Reading a nanobody interface on a Bacillus cereus group conjugal transfer protein

The binder, a 117-residue nanobody, covers a helical face of this conjugal transfer protein and a neighboring loop. The surface has an acidic stretch, a patch of alanines beside a tyrosine, and a polar edge. All structures and outcomes described here come from computation, and none has been measured.

Target sequence: MSLEQAQEFINSYLAAGIATFNNRDIKYVKTFIEPNSAELKNISDYLVTLEKKGIKEDLIGADVLNVSKVSENVYNINVFSKYNISFNNGETKRFQSYNVVYQVVQKNNSILLRKNVKEDLVEKRDL

Starting nanobody: DVQLVESGGGVVQPGGSLRLSCVASGYSIEDLIMGWYRQAPGKEREKVAHILRFDITLYADSAKGRFTISRDESKNTVYLQMNSLRPEDTAAYYCRAYDNNTLNKYWGQGTLVTVSS

A model of the two together, with the target as the first chain:
Amino acid sequence: MSLEQAQEFINSYLAAGIATFNNRDIKYVKTFIEPNSAELKNISDYLVTLEKKGIKEDLIGADVLNVSKVSENVYNINVFSKYNISFNNGETKRFQSYNVVYQVVQKNNSILLRKNVKEDLVEKRDL
Amino acid sequence: DVQLVESGGGVVQPGGSLRLSCVASGYSIEDLIMGWYRQAPGKEREKVAHILRFDITLYADSAKGRFTISRDESKNTVYLQMNSLRPEDTAAYYCRAYDNNTLNKYWGQGTLVTVSS
């Protein structure tokens, strides 16, 4: 898996994730994720939280920092990403940035998300 | 195979507008990641905008607020509405289709946009 292939996947996956979060509907991201994965459940649970807190997210950007092979067809993608996040239907706004390691499976040239290996909050700043 | 034909390029003054079209054949654009790229003389080809299933859009920083990507599935066509054009937008603009299931990329031949006073 090349850096270019990883960056293309991450851009599409995160954009689909934002659509999922803001519309409260997993359909936007589901095709990017391995069927029956725990990550699908994690996202579904998160949608409940997003609705309760009136959260909307805007992806500012995401950079793939590196790709490492875990095993045959399995890779870790290390990503730095930045978001603007609003709470209580827009009453409060924050900037947040993260380092996230995504584990993906590449089969038949298709790439699917398996799980989030690591999530580190790098910066949180009130706007 | 996906075949892509761009149109709508031309010469325009700064502050002007153009609408690019990309007609696809051989596959439905609904299942593809469609996009516009551009290449200015002496520069690498760069992403301008993508549109995914369910009209999820992604823009380069240089395009945000000025350009709008859209599609019409009934015409199998993708559009790039370019407003508030600047001389630095001068480039060949290419339509790209990307099949996430095969990782295959398909390119149009390009259409030239020139922004000059």
């Amino acid at each position: 898996m090349s850096l270019e292939q990883a960056q293309e996947f991450i851009n599409s996956y995160l954009a689909a994730g934002i659509a999922t979060f803001n519309n409260r509907d997993i359909k936007y991201v589901k095709t990017f994720i391995e069927p029956n994965s725990a990550e699908l459940k994690n996202i579904s649970d998160y949608l409940v939280t997003l609705e309760k807190k009136g959260i909307k997210e805007d992806l500012i950007g995401a950079d793939v920092l590196n790709v490492s092979k875990v095993s045959e067809n399995v890779y870790n993608i290390n990503v730095f990403s930045k978001y603007n996040i609003s709470f209580n239907n827009g009453e409060t706004k924050r900037f947040q940035s993260y380092n996230v390691v995504y584990q993906v499976v590449q089969k038949n040239n298709s790439i699917l998300l398996r799980k989030n290996v690591k999530e580190d909050l790098v910066e949180k700043r009130d706007l | 195979d996906v075949q892509l034909v761009e149109s709508g390029g031309g010469v325009v003054q700064p502050g002007g507008s153009l609408r690019l079209s990309c007609v696809a054949s051989g596959y439905s654009i609904e299942d593809l990641i469609m996009g516009w790229y551009r290449q200015a003389p002496g520069k690498e080809r760069e992403k301008v905008a993508h549109i995914l299933r369910f009209d999820i859009t992604l823009y380069a920083d240089s395009a945000k607020g000025r350009f709008t990507i859209s599609r019409d599935e009934s015409k199998n066509t993708v559009y790039l509405q370019m407003n508030s054009l600047r001389p630095e937008d001068t480039a060949a603009y290419y339509c790209r289709a990307y099949d996430n299931n095969t990782l295959n990329k398909y390119w149009g031949q390009g259409t030239l946009v020139t922004v000059s006073s």

Numbering runs sequentially along each chain and follows no antibody scheme. At the start, the binder's CDR2 lies against target S12, A15, A16, A19, K27 and Y28. In CDR3, binder R96 and K105 form salt bridges with target E8 and E4. Each trial makes replacements in the template, the best design so far, and is compared with it.

Trial 1. Binder R53 in CDR2 grazes target T31, while in CDR3 R96 pairs with target E8 and T102 brushes target N109. Does R53I/R96F/T102P reduce affinity?

Result: Yes, predicted affinity decreases, and no reliable pose emerges. Losing the salt bridge is a plausible cause, but the other replacements may share the blame.

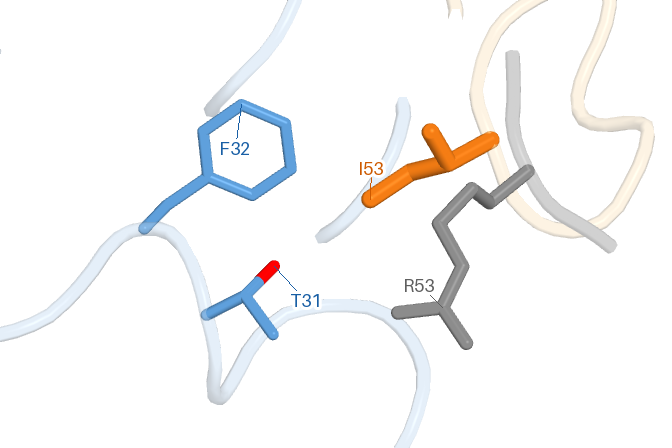
R53I, overlaid on the template's pose near target T31 and F32, with the old side chain gray, the new one orange and target residues blue. Dashes in these pictures mark polar contacts in a single prediction; a bond that most other predictions lack is treated as absent in the text.

Trial 2. Binder L58 in CDR2 rests against target N11 and A15. Should L58W be avoided?

Result: Yes, predicted binding drops, and the model cannot place the binder with confidence. Tryptophan may be too bulky to lie against this part of the helix.

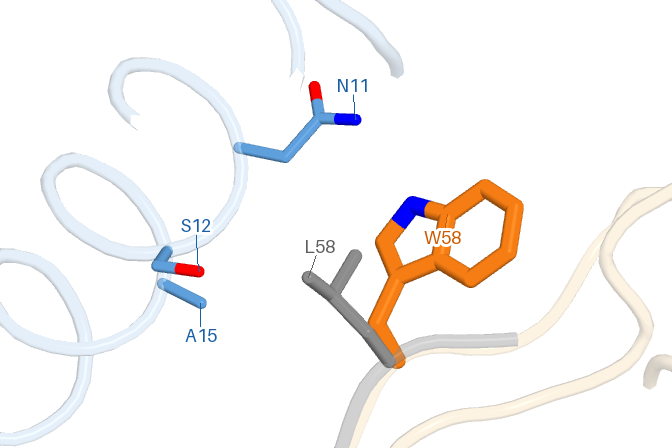
L58W, overlaid on the template's pose near target N11, S12 and A15.

Trial 3. Binder L103 in CDR3 packs against target N109 and I111. What's the binding verdict on L103A?

Result: Indifferent, with no real change predicted, so the template stays. Alanine keeps the contact with N109 but loses I111. Elsewhere, binder L58 loses target N11 and binder Y98 loses target E8. A large hydrophobic side chain seems dispensable at 103.

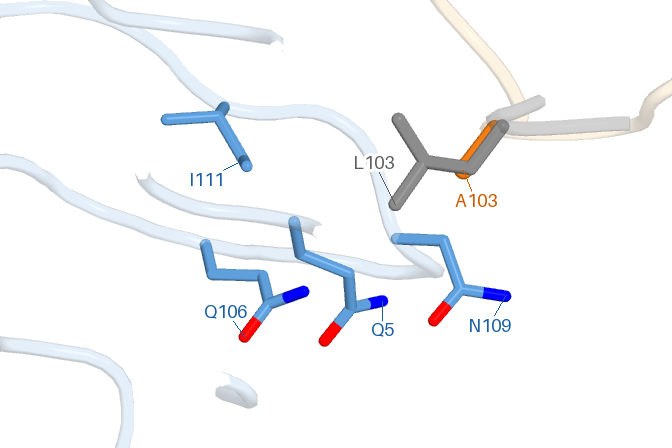
L103A beside target Q5, Q106, N109 and I111.

Trial 4. Binder I56 in CDR2 nestles among target A15, A16, A19 and Y28. Does the I56M variant bind less or more avidly than the template?

Result: Less avidly, by prediction, and without a dependable pose. Methionine is also hydrophobic, so shape probably matters: compact, branched isoleucine may fit the alanine patch better than a longer, flexible chain.

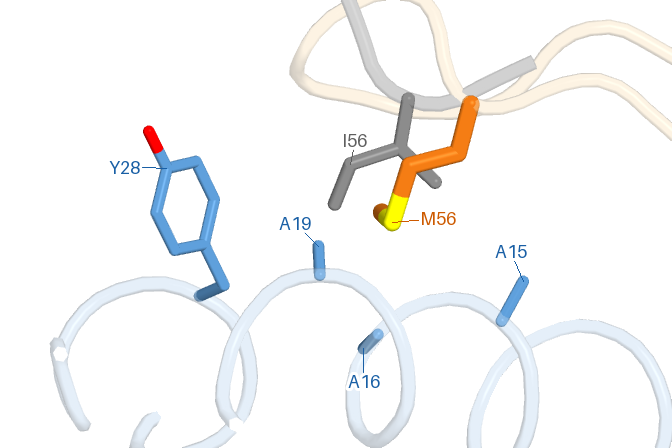
I56M beside target A15, A16, A19 and Y28.

Trial 5. In CDR2, binder L52 touches target S12 and F54 lies against target K27 and Y28. L103 still meets target N109 and I111. Is L52I/F54Y/L103Q a stronger binder?

Result: Yes, it is predicted to be stronger and becomes the template. I52 keeps S12 and reaches target F32, while Y54 rests on Y28. Q103 packs against target Q5 and hydrogen-bonds to the backbone of N109. An amide plausibly suits this polar edge, although no single replacement can take the credit.

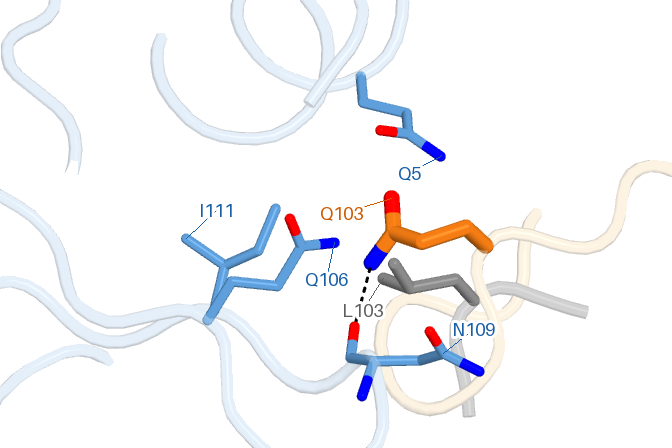
L103Q beside target Q5, Q106, N109 and I111.

Trial 6. Binder Y98 in CDR3 leans on target E8. Does Y98W reduce affinity?

Result: No, predicted affinity increases greatly, and W98 is carried forward. It spans target E4, Q5 and E8, though binder L58 loses target A15. In this template, the broader ring probably helps by covering the nonpolar stems of those polar side chains.

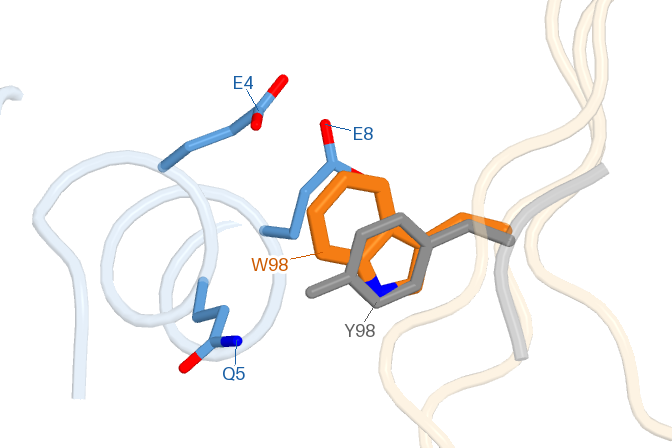
Y98W beside target E4, Q5 and E8.

Trial 7. Binder I33 in CDR1 skims target E8 and S12, and L58 now rests on target N11. Should I33V/L58T be avoided?

Result: No, it boosts predicted binding, and both replacements enter the template. V33 keeps the same faint contacts, and T58 only grazes target A15. The contacts do not explain the gain, though smaller side chains may ease crowding.

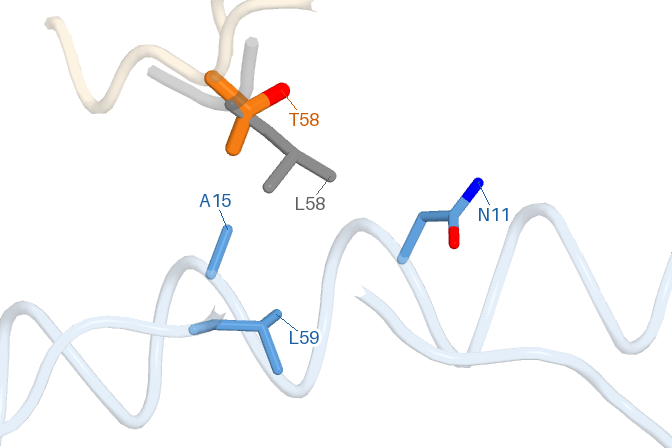
L58T beside target N11, A15 and L59.

Trial 8. Binder N100 in CDR3 lightly touches target N109, S110 and I111. What's the binding verdict on N100L?

Result: Unfavorable, with much weaker predicted binding and no trustworthy pose. The faint contacts of asparagine hardly account for so large a loss. Leucine may fit poorly among this template's CDR3 side chains, which include the bulky W98.

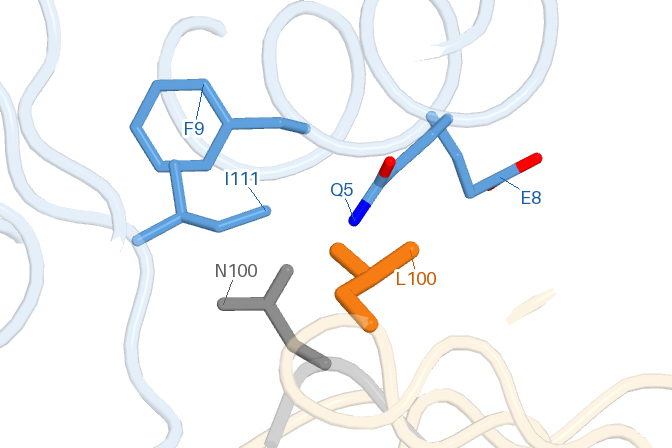
N100L beside target Q5, E8, F9 and I111.

Trial 9. Binder V33 skims target E8 and S12, Y54 now lies against target K27 and Y28, and N101 in CDR3 brushes target N108, N109 and S110. Does V33P/Y54D/N101P bind less or more avidly?

Result: Far less avidly in the prediction, which finds no convincing pose. Aspartate removes an aromatic ring, and the prolines restrict the backbone and remove its hydrogen-bond donors. Any of these could be responsible.

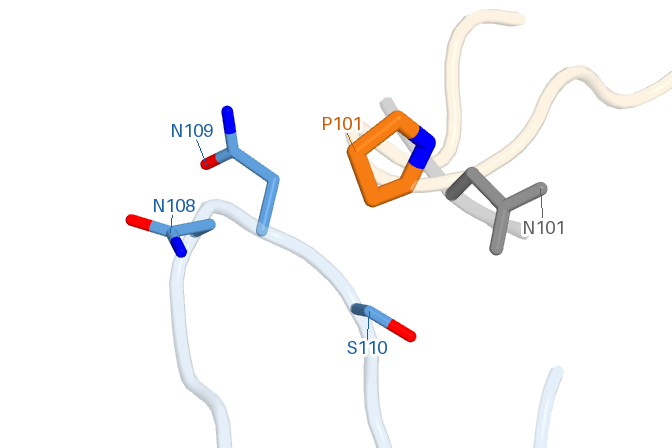
N101P, overlaid on the template's pose near target N108, N109 and S110.

Trial 10. Binder I56 sits on the target's alanine patch and Y28, R96 pairs with target E8, and Q103 touches target Q5 and hydrogen-bonds to N109. Is I56F/R96G/Q103E a stronger binder?

Result: No, it is predicted to be much weaker, and its placement is uncertain. Removing arginine and adding glutamate makes the binder more negative beside an acidic surface. Phenylalanine may also crowd the alanines, and these effects cannot be separated.

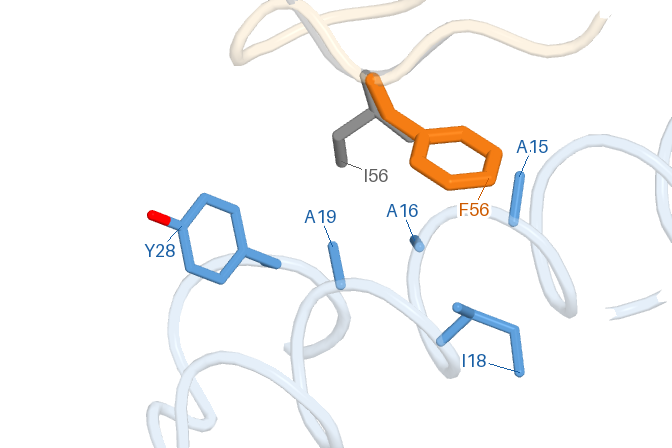
I56F, overlaid on the template's pose near target A15, A16, I18, A19 and Y28.

Trial 11. Binder Y54 contacts target K27 and Y28, and W98 covers target E4, Q5 and E8. Does Y54F/W98Y reduce affinity?

Result: Yes, predicted affinity falls sharply, with no reliable pose. Both replacements restore starting residues. Giving up tryptophan's broad coverage may be costly here, and the lost hydroxyl at 54 could contribute.

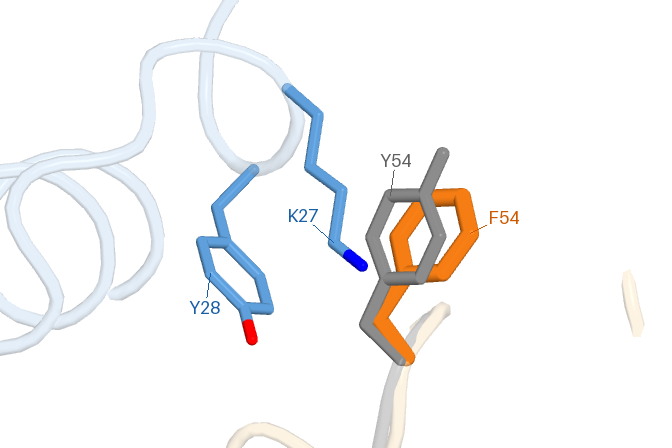
Y54F, overlaid on the template's pose near target K27 and Y28.

Trial 12. Binder S28 in CDR1 has no lasting contact with the target, while W98 covers target E4, Q5 and E8. Should S28A/W98Y be avoided?

Result: Yes, predicted binding drops steeply. Binder A28 also stays clear of the target, and Y98 keeps only E8. The reduced coverage is the likelier cause, though an indirect effect of S28A cannot be excluded.

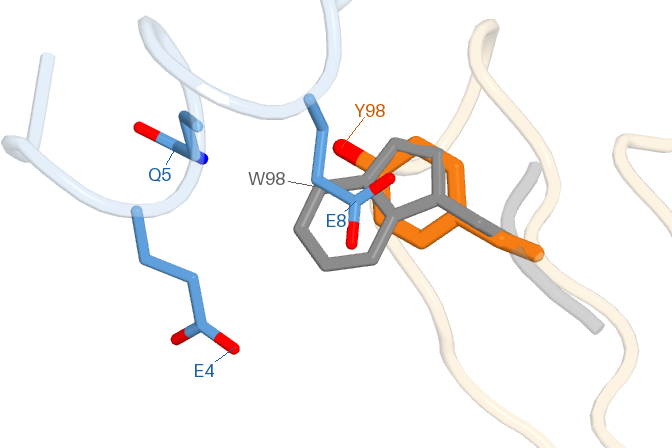
W98Y beside target E4, Q5 and E8.

Trial 13. Binder R53 now makes no lasting target contact, W98 covers target E4, Q5 and E8, and N100 brushes target N109, S110 and I111. What's the binding verdict on R53K/W98Y/N100L?

Result: Favorable, with stronger predicted binding, and this becomes the template. K53 stays off the target, Y98 and L100 both pack against E8, and binder N101 gains a hydrogen bond to target S110.

N100L alone and the earlier variants containing W98Y all fare badly, so context matters. The smaller ring at 98 may leave room for leucine, which in turn makes up for lost packing. This remains an inference, especially as R53K is never tested separately.

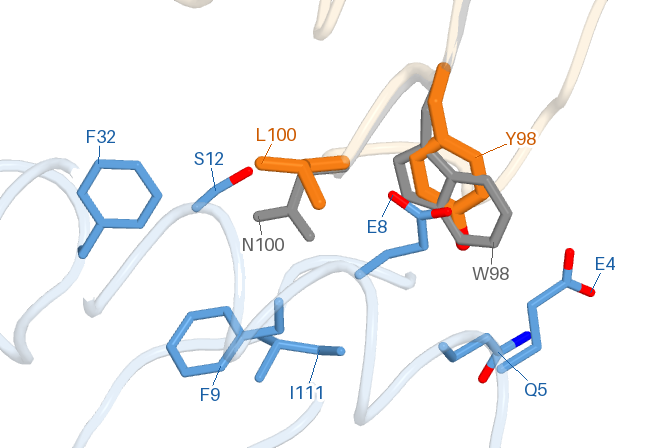
N100L and W98Y beside target E4, Q5, E8, F9, S12, F32 and I111.

Trial 14. Binder Y54 rests on target K27 and Y28, while R96 and Y98 both engage target E8. Does Y54V/R96G/Y98S bind less or more avidly?

Result: It is expected to bind far less avidly, and no credible pose is found. Two aromatic rings and a salt bridge disappear together, probably weakening the hold of both CDR2 and CDR3.

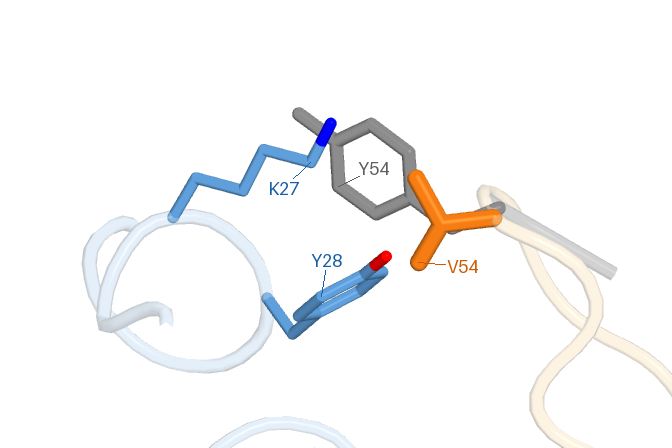
Y54V, overlaid on the template's pose near target K27 and Y28.

Trial 15. Binder V33 just reaches target S12, and I56 packs among target A15, A16, A19 and Y28. Is V33W/I56F a stronger binder?

Result: No, predicted binding is much weaker, and the model settles on no clear pose. Both replacements add bulk close to the target helix, and either could push the binder away.

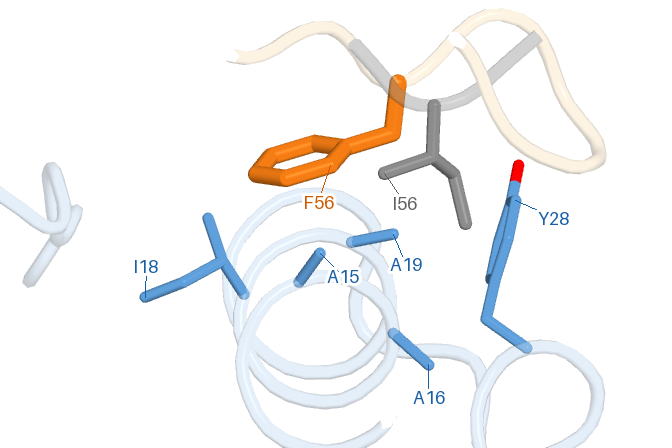
I56F beside target A15, A16, I18, A19 and Y28.

The best design overall comes from trial 13. It carries I33V/L52I/R53K/F54Y/L58T/N100L/L103Q, with position 98 back to tyrosine. It has a confidently modelled interface and is predicted to bind far better than the starting nanobody.

Final nanobody: DVQLVESGGGVVQPGGSLRLSCVASGYSIEDLVMGWYRQAPGKEREKVAHIIKYDITTYADSAKGRFTISRDESKNTVYLQMNSLRPEDTAAYYCRAYDLNTQNKYWGQGTLVTVSS

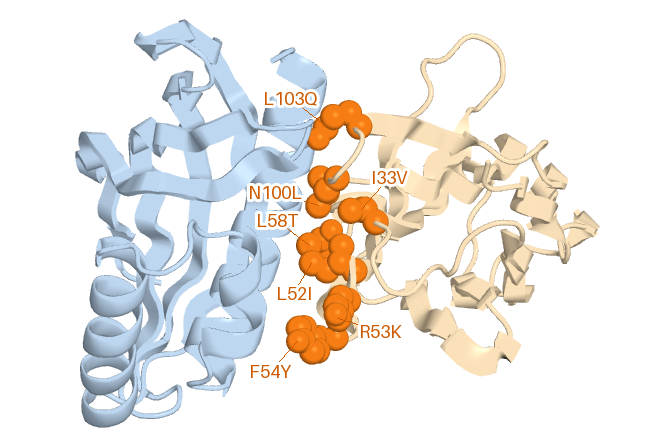
The final complex, with the target pale blue, the binder pale orange and side chains that differ from the start as orange spheres.

For this target, the predictions favor compact hydrophobic side chains and an aromatic ring in CDR2: binder I56 on the target's alanine patch, I52 against target S12, and Y54 against target K27 and Y28. In CDR3 they favor positive charges at 96 and 105, facing target E8 and E4, although 105 is never varied and 96 only alongside other positions. Packing over the acidic helix comes from either W98 with N100 or, in the best design, Y98 with L100. At the polar edge, binder N101 and Q103 supply hydrogen bonds to target S110 and the N109 backbone.

The predictions argue against methionine at 56, tryptophan at 58 and pairing W98 with L100. With less certainty, since these replacements come in groups, they also discourage large rings at 33 or 56, removing R96 or the ring at 54, and the prolines tried at 33, 101 and 102.